User: The target is Excinuclease ABC subunit C from Algoriphagus.

Target sequence: MPCYFYILYSTKLDKFYVGHTCEDLGERVRKHLTNHQGFTSKAKDWELVYFEEYNDKKEAFSRERQVKSWKSKKRIKELIESKS

Starting nanobody, numbered sequentially: QVQLVESGGGLVQAGGSLRLACIASGRTSDLLIVAWFRQAPGKEREFVAAINWVTGTTYYGESVKGRFTISRDNAKNTVYLQMNRLKPEDTAVYFCAARLAWLSSLDRPENYNFWGQGTQVTVSS

Predicted structure:
Amino acid sequence: MPCYFYILYSTKLDKFYVGHTCEDLGERVRKHLTNHQGFTSKAKDWELVYFEEYNDKKEAFSRERQVKSWKSKKRIKELIESKS
Amino acid sequence: QVQLVESGGGLVQAGGSLRLACIASGRTSDLLIVAWFRQAPGKEREFVAAINWVTGTTYYGESVKGRFTISRDNAKNTVYLQMNRLKPEDTAVYFCAARLAWLSSLDRPENYNFWGQGTQVTVSS
């Protein structure tokens, strides 16, 4: 079962959201856009801008923790731009 | 690597319709954005439409909004461009393009990593 590390971006807020999931990624993003609670409920323009696939949840969660630990919008932008 | 192959181009009279397909192969599980660009003789490549491969969200250039529809079929690794109410000014080579992440503009060709070879669309009066 594939798991994902992912990044959402809101142009309105100029903010990133970092998460992981082992459910279908499209469905997970849809839930963010319809959710009444949590960080992503503050805007309706969140877009999926980056993801990585992992074999299990531990790997995806570890990646999420690593990226959150940067506390740096600049480093997140650099990560997204380096994928090619 | 990702390979993109376009099909469905041809000659059609003004007011008619065509459906283009872009078939992706290779490492397609990493795709995030698939887009169509077009290039008329003597002009720069112009953004037509894009779709987020994962979420299905669509984006359109102003000149085609309301006439063209982009869609996906992930089971067939294919993106479609349905072109309705075609005009002579839609005549161009249409290119499929793709990228693995996005933070910069969707409408600039230089922001896309993978390109097809193009398919000719000709709209006659």

All structures and binding outcomes here are computed rather than measured.

For the first trial, is V54I/L100F worth pursuing for binding?

Expert: Yes, it is predicted to bind better and becomes the best design so far. In CDR2, I54 keeps valine's contacts with target L25, L48 and F51. In CDR3, F100 lies against target K83 and S84, as leucine did, and binder D30 now reaches K83 too. The larger hydrophobic side chains may fit more snugly, though neither is tested alone.

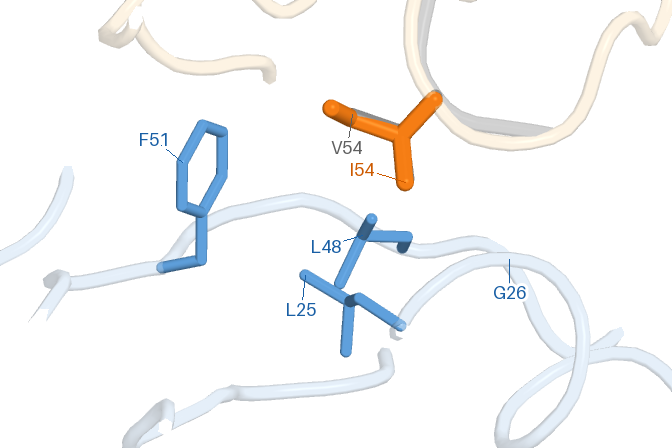
V54I near target L25, L48 and F51, with the old side chain gray, the new one orange and target residues blue. Each close-up shows one of several predicted models, with close polar atoms joined by dashes; a bond that most other predictions lack is treated as absent in the text.

User: True or false: with F100W/A101G, the binder no longer binds as well as the best design so far.

Expert: True, predicted binding is far weaker. W100 keeps target K83 but loses S84, and binder R27 loses its hydrogen bond to the S84 backbone. Without alanine's methyl group, G101 only grazes target I80 and V49.

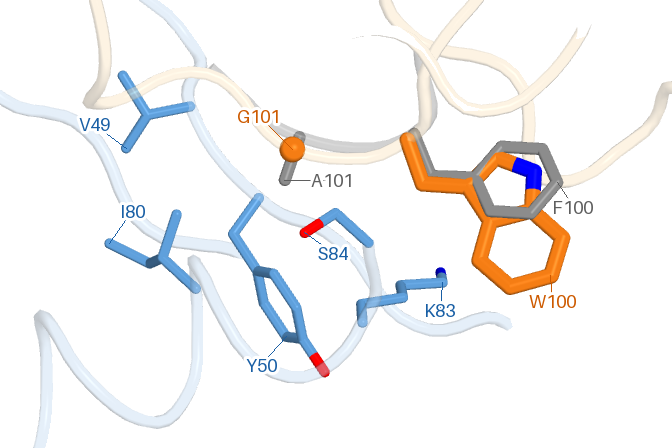
F100W/A101G near target V49, I80, K83 and S84.

User: Does A101L/L103R bind more tightly than the best design so far?

Expert: No, it is predicted to be far worse. Binder A101 rested against target I80, and L103 against F16, K77, I80 and E81. The variant cannot be placed reliably on the target, so crowding by the longer side chains is only a guess.

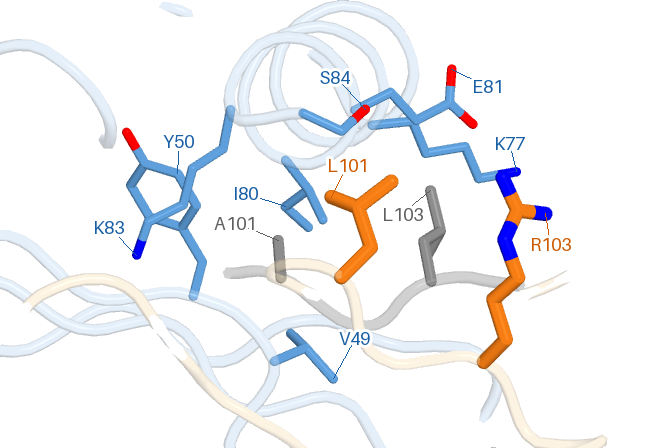
A101L/L103R near target K77, I80 and E81.

User: Is F100M/L103D likely to harm binding?

Expert: Yes, severely, by prediction. M100 retains target K83 and S84, but D103 gives up leucine's contacts, and binder R27 and D30 disengage. A short, negative side chain probably suits the nonpolar patch beside target E81 poorly.

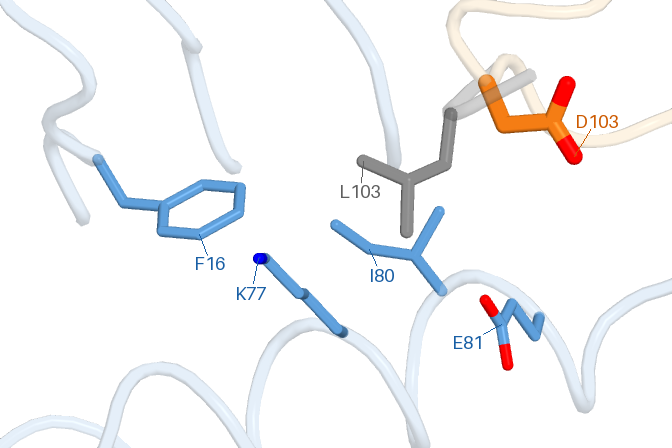
L103D near target F16, K77, I80 and E81.

User: Is R27N/D30Y worth pursuing?

Expert: No, modelled binding is much worse. In CDR1, N27 loses arginine's hydrogen bond to the target S84 backbone, perhaps for lack of reach. Y30 trades aspartate's contact with target K83 for glancing ones with F51, E53 and K83. Binder L103 picks up target Y9, which does not compensate.

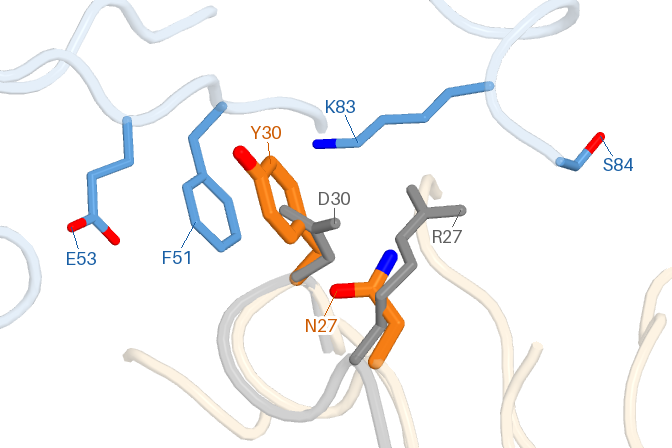
R27N/D30Y near target F51, E53, K83 and S84.

User: True or false: I54Y/A101D weakens binding.

Expert: True, it is predicted to bind far less well. Binder I54 nestled among target L25, L48 and F51, and A101 against I80. The new arrangement is too uncertain to read, though a bulky ring and a charge may both suit these hydrophobic spots badly.

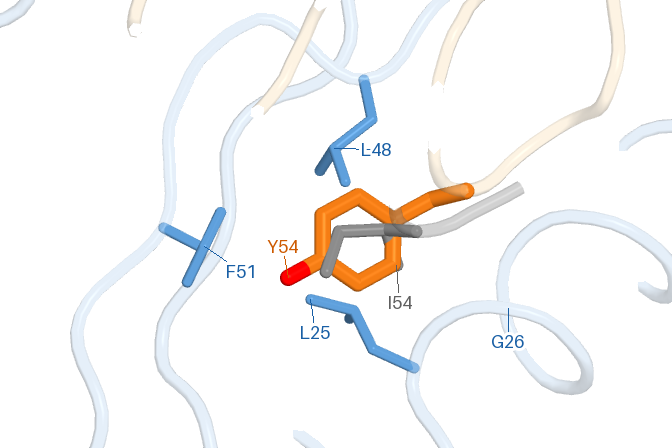
I54Y near target L25, G26, L48 and F51.

User: Does S29R/F100P bind more tightly?

Expert: No, predicted binding is weaker. Binder R29 forms a salt bridge with target E53, which serine only brushed. P100 still meets target K83 and S84, and binder N113 gains S84, but R27 and D30 lose their hold there. Those losses may outweigh the bridge.

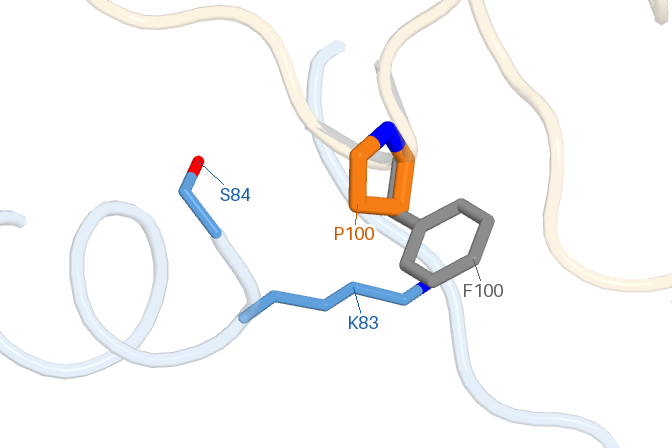
F100P beside target K83 and S84.

User: Is I54T/F100Y likely to be harmful?

Expert: Yes, the predicted loss is large. The smaller, more polar T54 keeps target L25 and L48 but loses F51. Y100 keeps target K83 but loses S84, while binder L103 gains target Y9. Thinner packing at both mutated sites is a plausible cause.

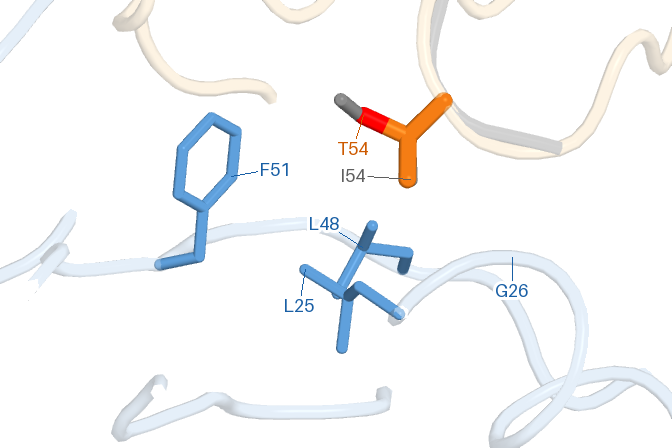
I54T near target L25, L48 and F51.

User: Is Y59H/F100E worth pursuing?

Expert: No, it is expected to bind worse. In CDR2, H59 loses tyrosine's hydrogen bond to target E47. E100 touches target K83 without forming a salt bridge and lets go of S84. Binder N113 gains that contact, but R27 and D30 lose theirs.

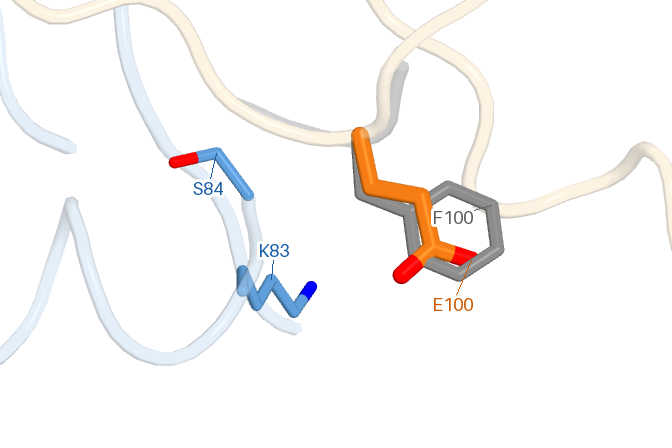
F100E beside target K83 and S84.

User: True or false: with S29K/T57N, the binder no longer binds as well.

Expert: False, it is predicted to bind better and becomes the best design so far. Binder K29 forms a salt bridge with target E53, and N57 hydrogen-bonds to target E47, where threonine had no stable contact. Both give an acidic residue a partner, so either or both could explain the gain.

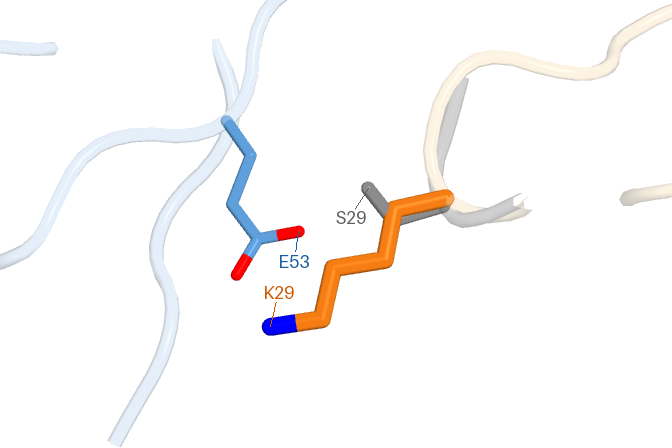
S29K beside target E53.

User: Does T55N/Y59R bind more tightly than that design?

Expert: No, computed binding is far weaker. Binder T55 sat against target V29 and L48, whereas N55, lacking the methyl group, only skims G26, V29 and E47. R59 loses the hydrogen bond to target E47 and finds no lasting partner, despite its complementary charge.

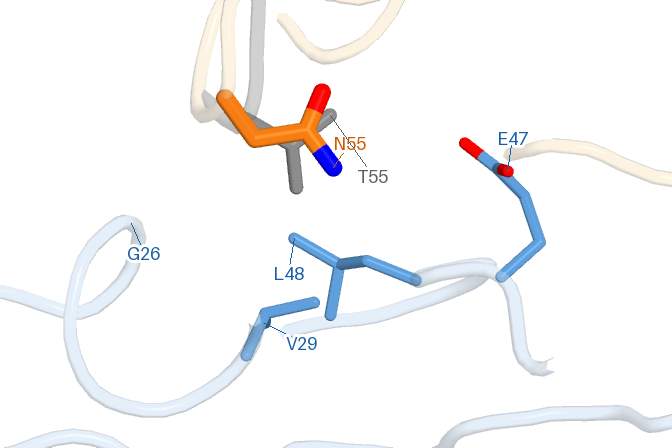
T55N near target G26, V29, E47 and L48.

User: Is K29H/L32M likely to harm binding?

Expert: Yes, a large drop is predicted. Binder H29, shorter and mostly uncharged, loses the salt bridge to target E53. M32 keeps leucine's contacts with target L48, V49 and F51 and adds Y50. The lost bridge is the visible suspect, but methionine may also fit less well.

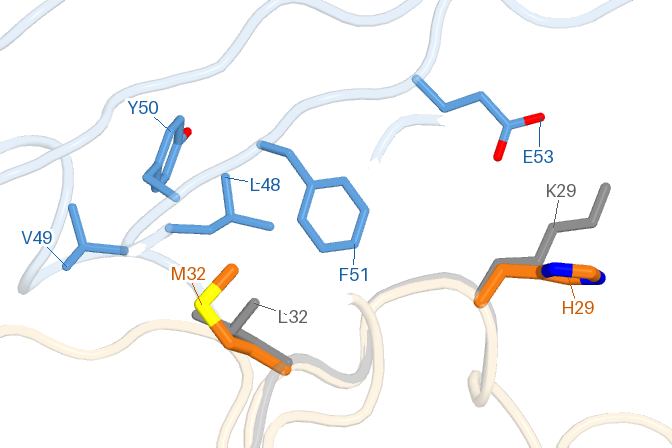
K29H/L32M near target L48, V49, Y50, F51 and E53.

User: Is D30N/L103K worth pursuing?

Expert: No, it is predicted to bind much worse. Binder N30 leaves target K83, possibly because its negative charge is gone. Of leucine's current partners, target K77 and E81, K103 keeps only E81. Binder R27 and F100 also release target S84, although N113 reaches it.

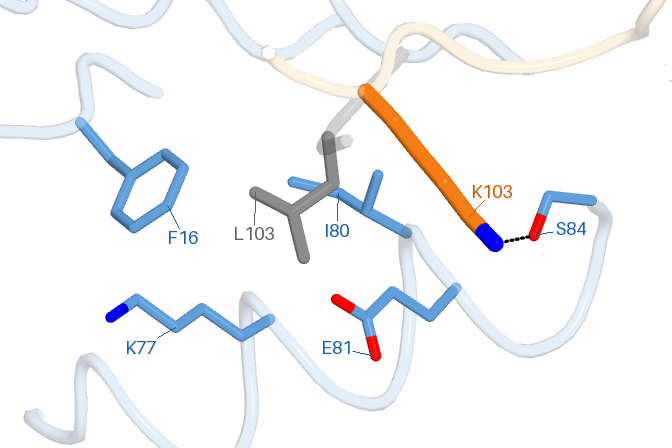
L103K near target K77, I80 and E81.

User: True or false: R27S/F100V weakens binding.

Expert: True, modelled binding is weaker. The short S27 loses the hydrogen bond to the target S84 backbone. V100 keeps target K83 and S84 and adds a hydrogen bond from its own backbone to K83, apparently too little to replace the arginine and the ring.

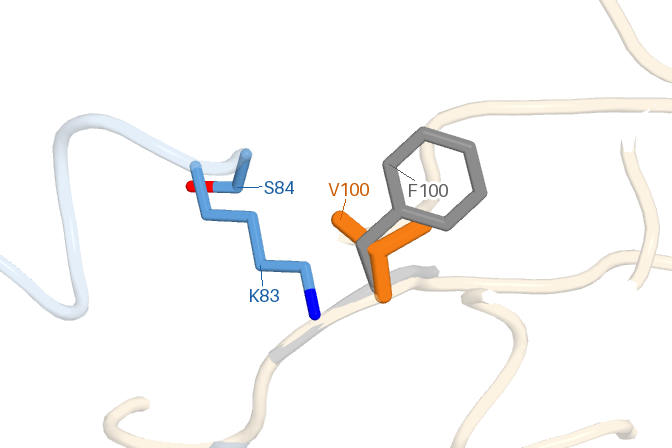
F100V beside target K83 and S84.

User: Does R99M/N111S bind more tightly?

Expert: Yes, it is predicted to, and it becomes the best design so far. Neither CDR3 position holds a stable target contact before or after, so the contacts do not explain the gain. An effect on loop shape is possible.

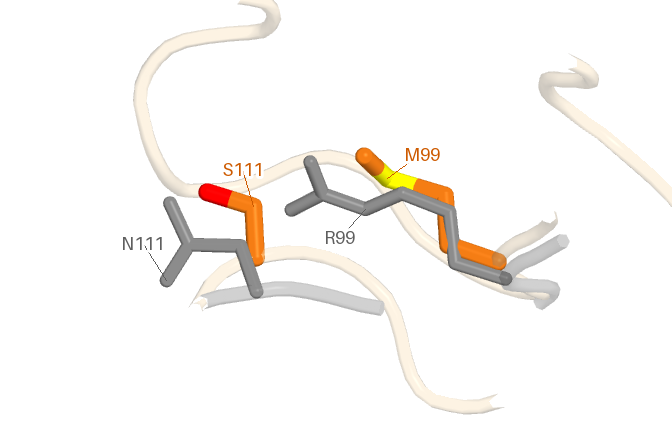
R99M/N111S, with no target residue close enough to draw.

User: Is L31V/F100P likely to be harmful?

Expert: Yes, predicted binding falls. In CDR1, V31 only brushes target F51, as leucine did. P100 keeps target K83 and S84 and gains a backbone hydrogen bond to K83. The contacts show no clear cause, though proline offers less surface than phenylalanine and constrains the loop.

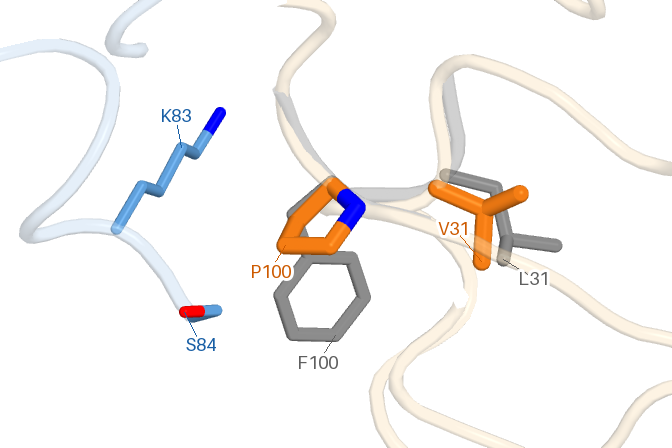
L31V/F100P, with target K83 and S84 drawn.

User: Is L31F/L103R worth pursuing?

Expert: No, it is predicted to bind worse. Binder F31 remains at the fringe of target F51. R103 keeps target E81, exchanges K77 for I80 and hydrogen-bonds to the K83 backbone. The cost of bringing a charge to this partly nonpolar patch may outweigh that bond.

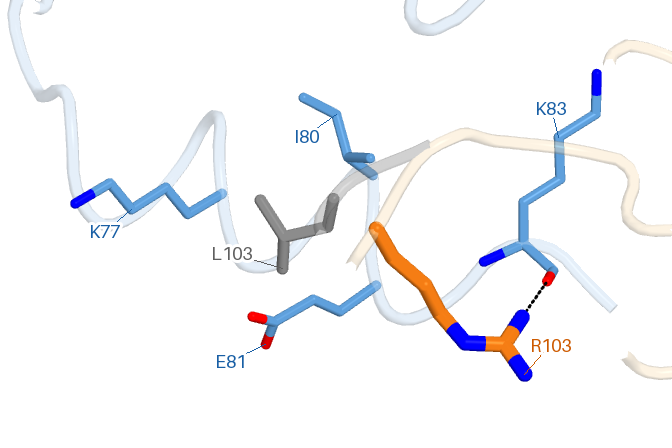
L103R near target K77, I80, E81 and K83.

User: Which design is best overall, and what does this target want?

Expert: The best carries S29K/V54I/T57N/R99M/L100F/N111S. It is predicted to bind far better than the start, with a confidently modelled interface.

Final sequence: QVQLVESGGGLVQAGGSLRLACIASGRTKDLLIVAWFRQAPGKEREFVAAINWITGNTYYGESVKGRFTISRDNAKNTVYLQMNRLKPEDTAVYFCAAMFAWLSSLDRPESYNFWGQGTQVTVSS

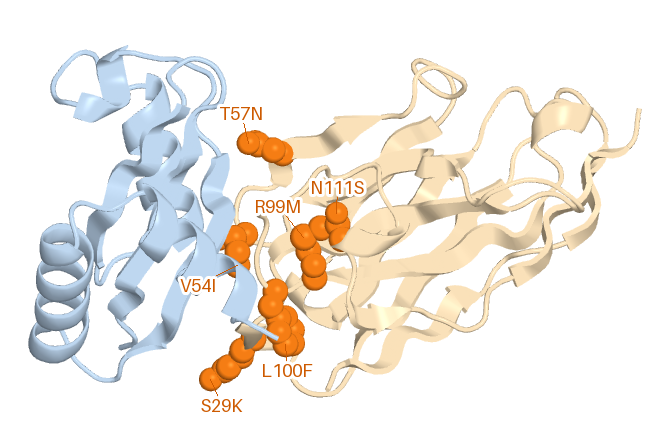
The final complex, with the target pale blue, the binder pale orange and side chains that differ from the start as orange spheres.

The predictions favor hydrophobic coverage of the target strand from E47 to F51. Binder L32 and I54 cover L48 and F51, and T55 meets V29 and L48. Binder W102 lies over E47 and V49 and makes a backbone-to-backbone hydrogen bond with V49, while binder N52 bonds to the L48 backbone. Neither is mutated in any trial.

Near the target's C-terminus, the predictions favor a small binder A101 against I80, a nonpolar L103 against K77 and E81, and the F100 ring against K83 and S84. Polar partners complete the interface: binder R27 for the S84 backbone, D30 for K83, K29 for E53, and N57 and Y59 for E47. Binder M99 and S111 are favored as a pair without direct contacts.

The predictions disfavor charge at binder 103, replacing A101 or F100, hydroxyl-bearing side chains at 54, and giving up the polar partners. Because every trial pairs mutations, these preferences for single positions remain inferences.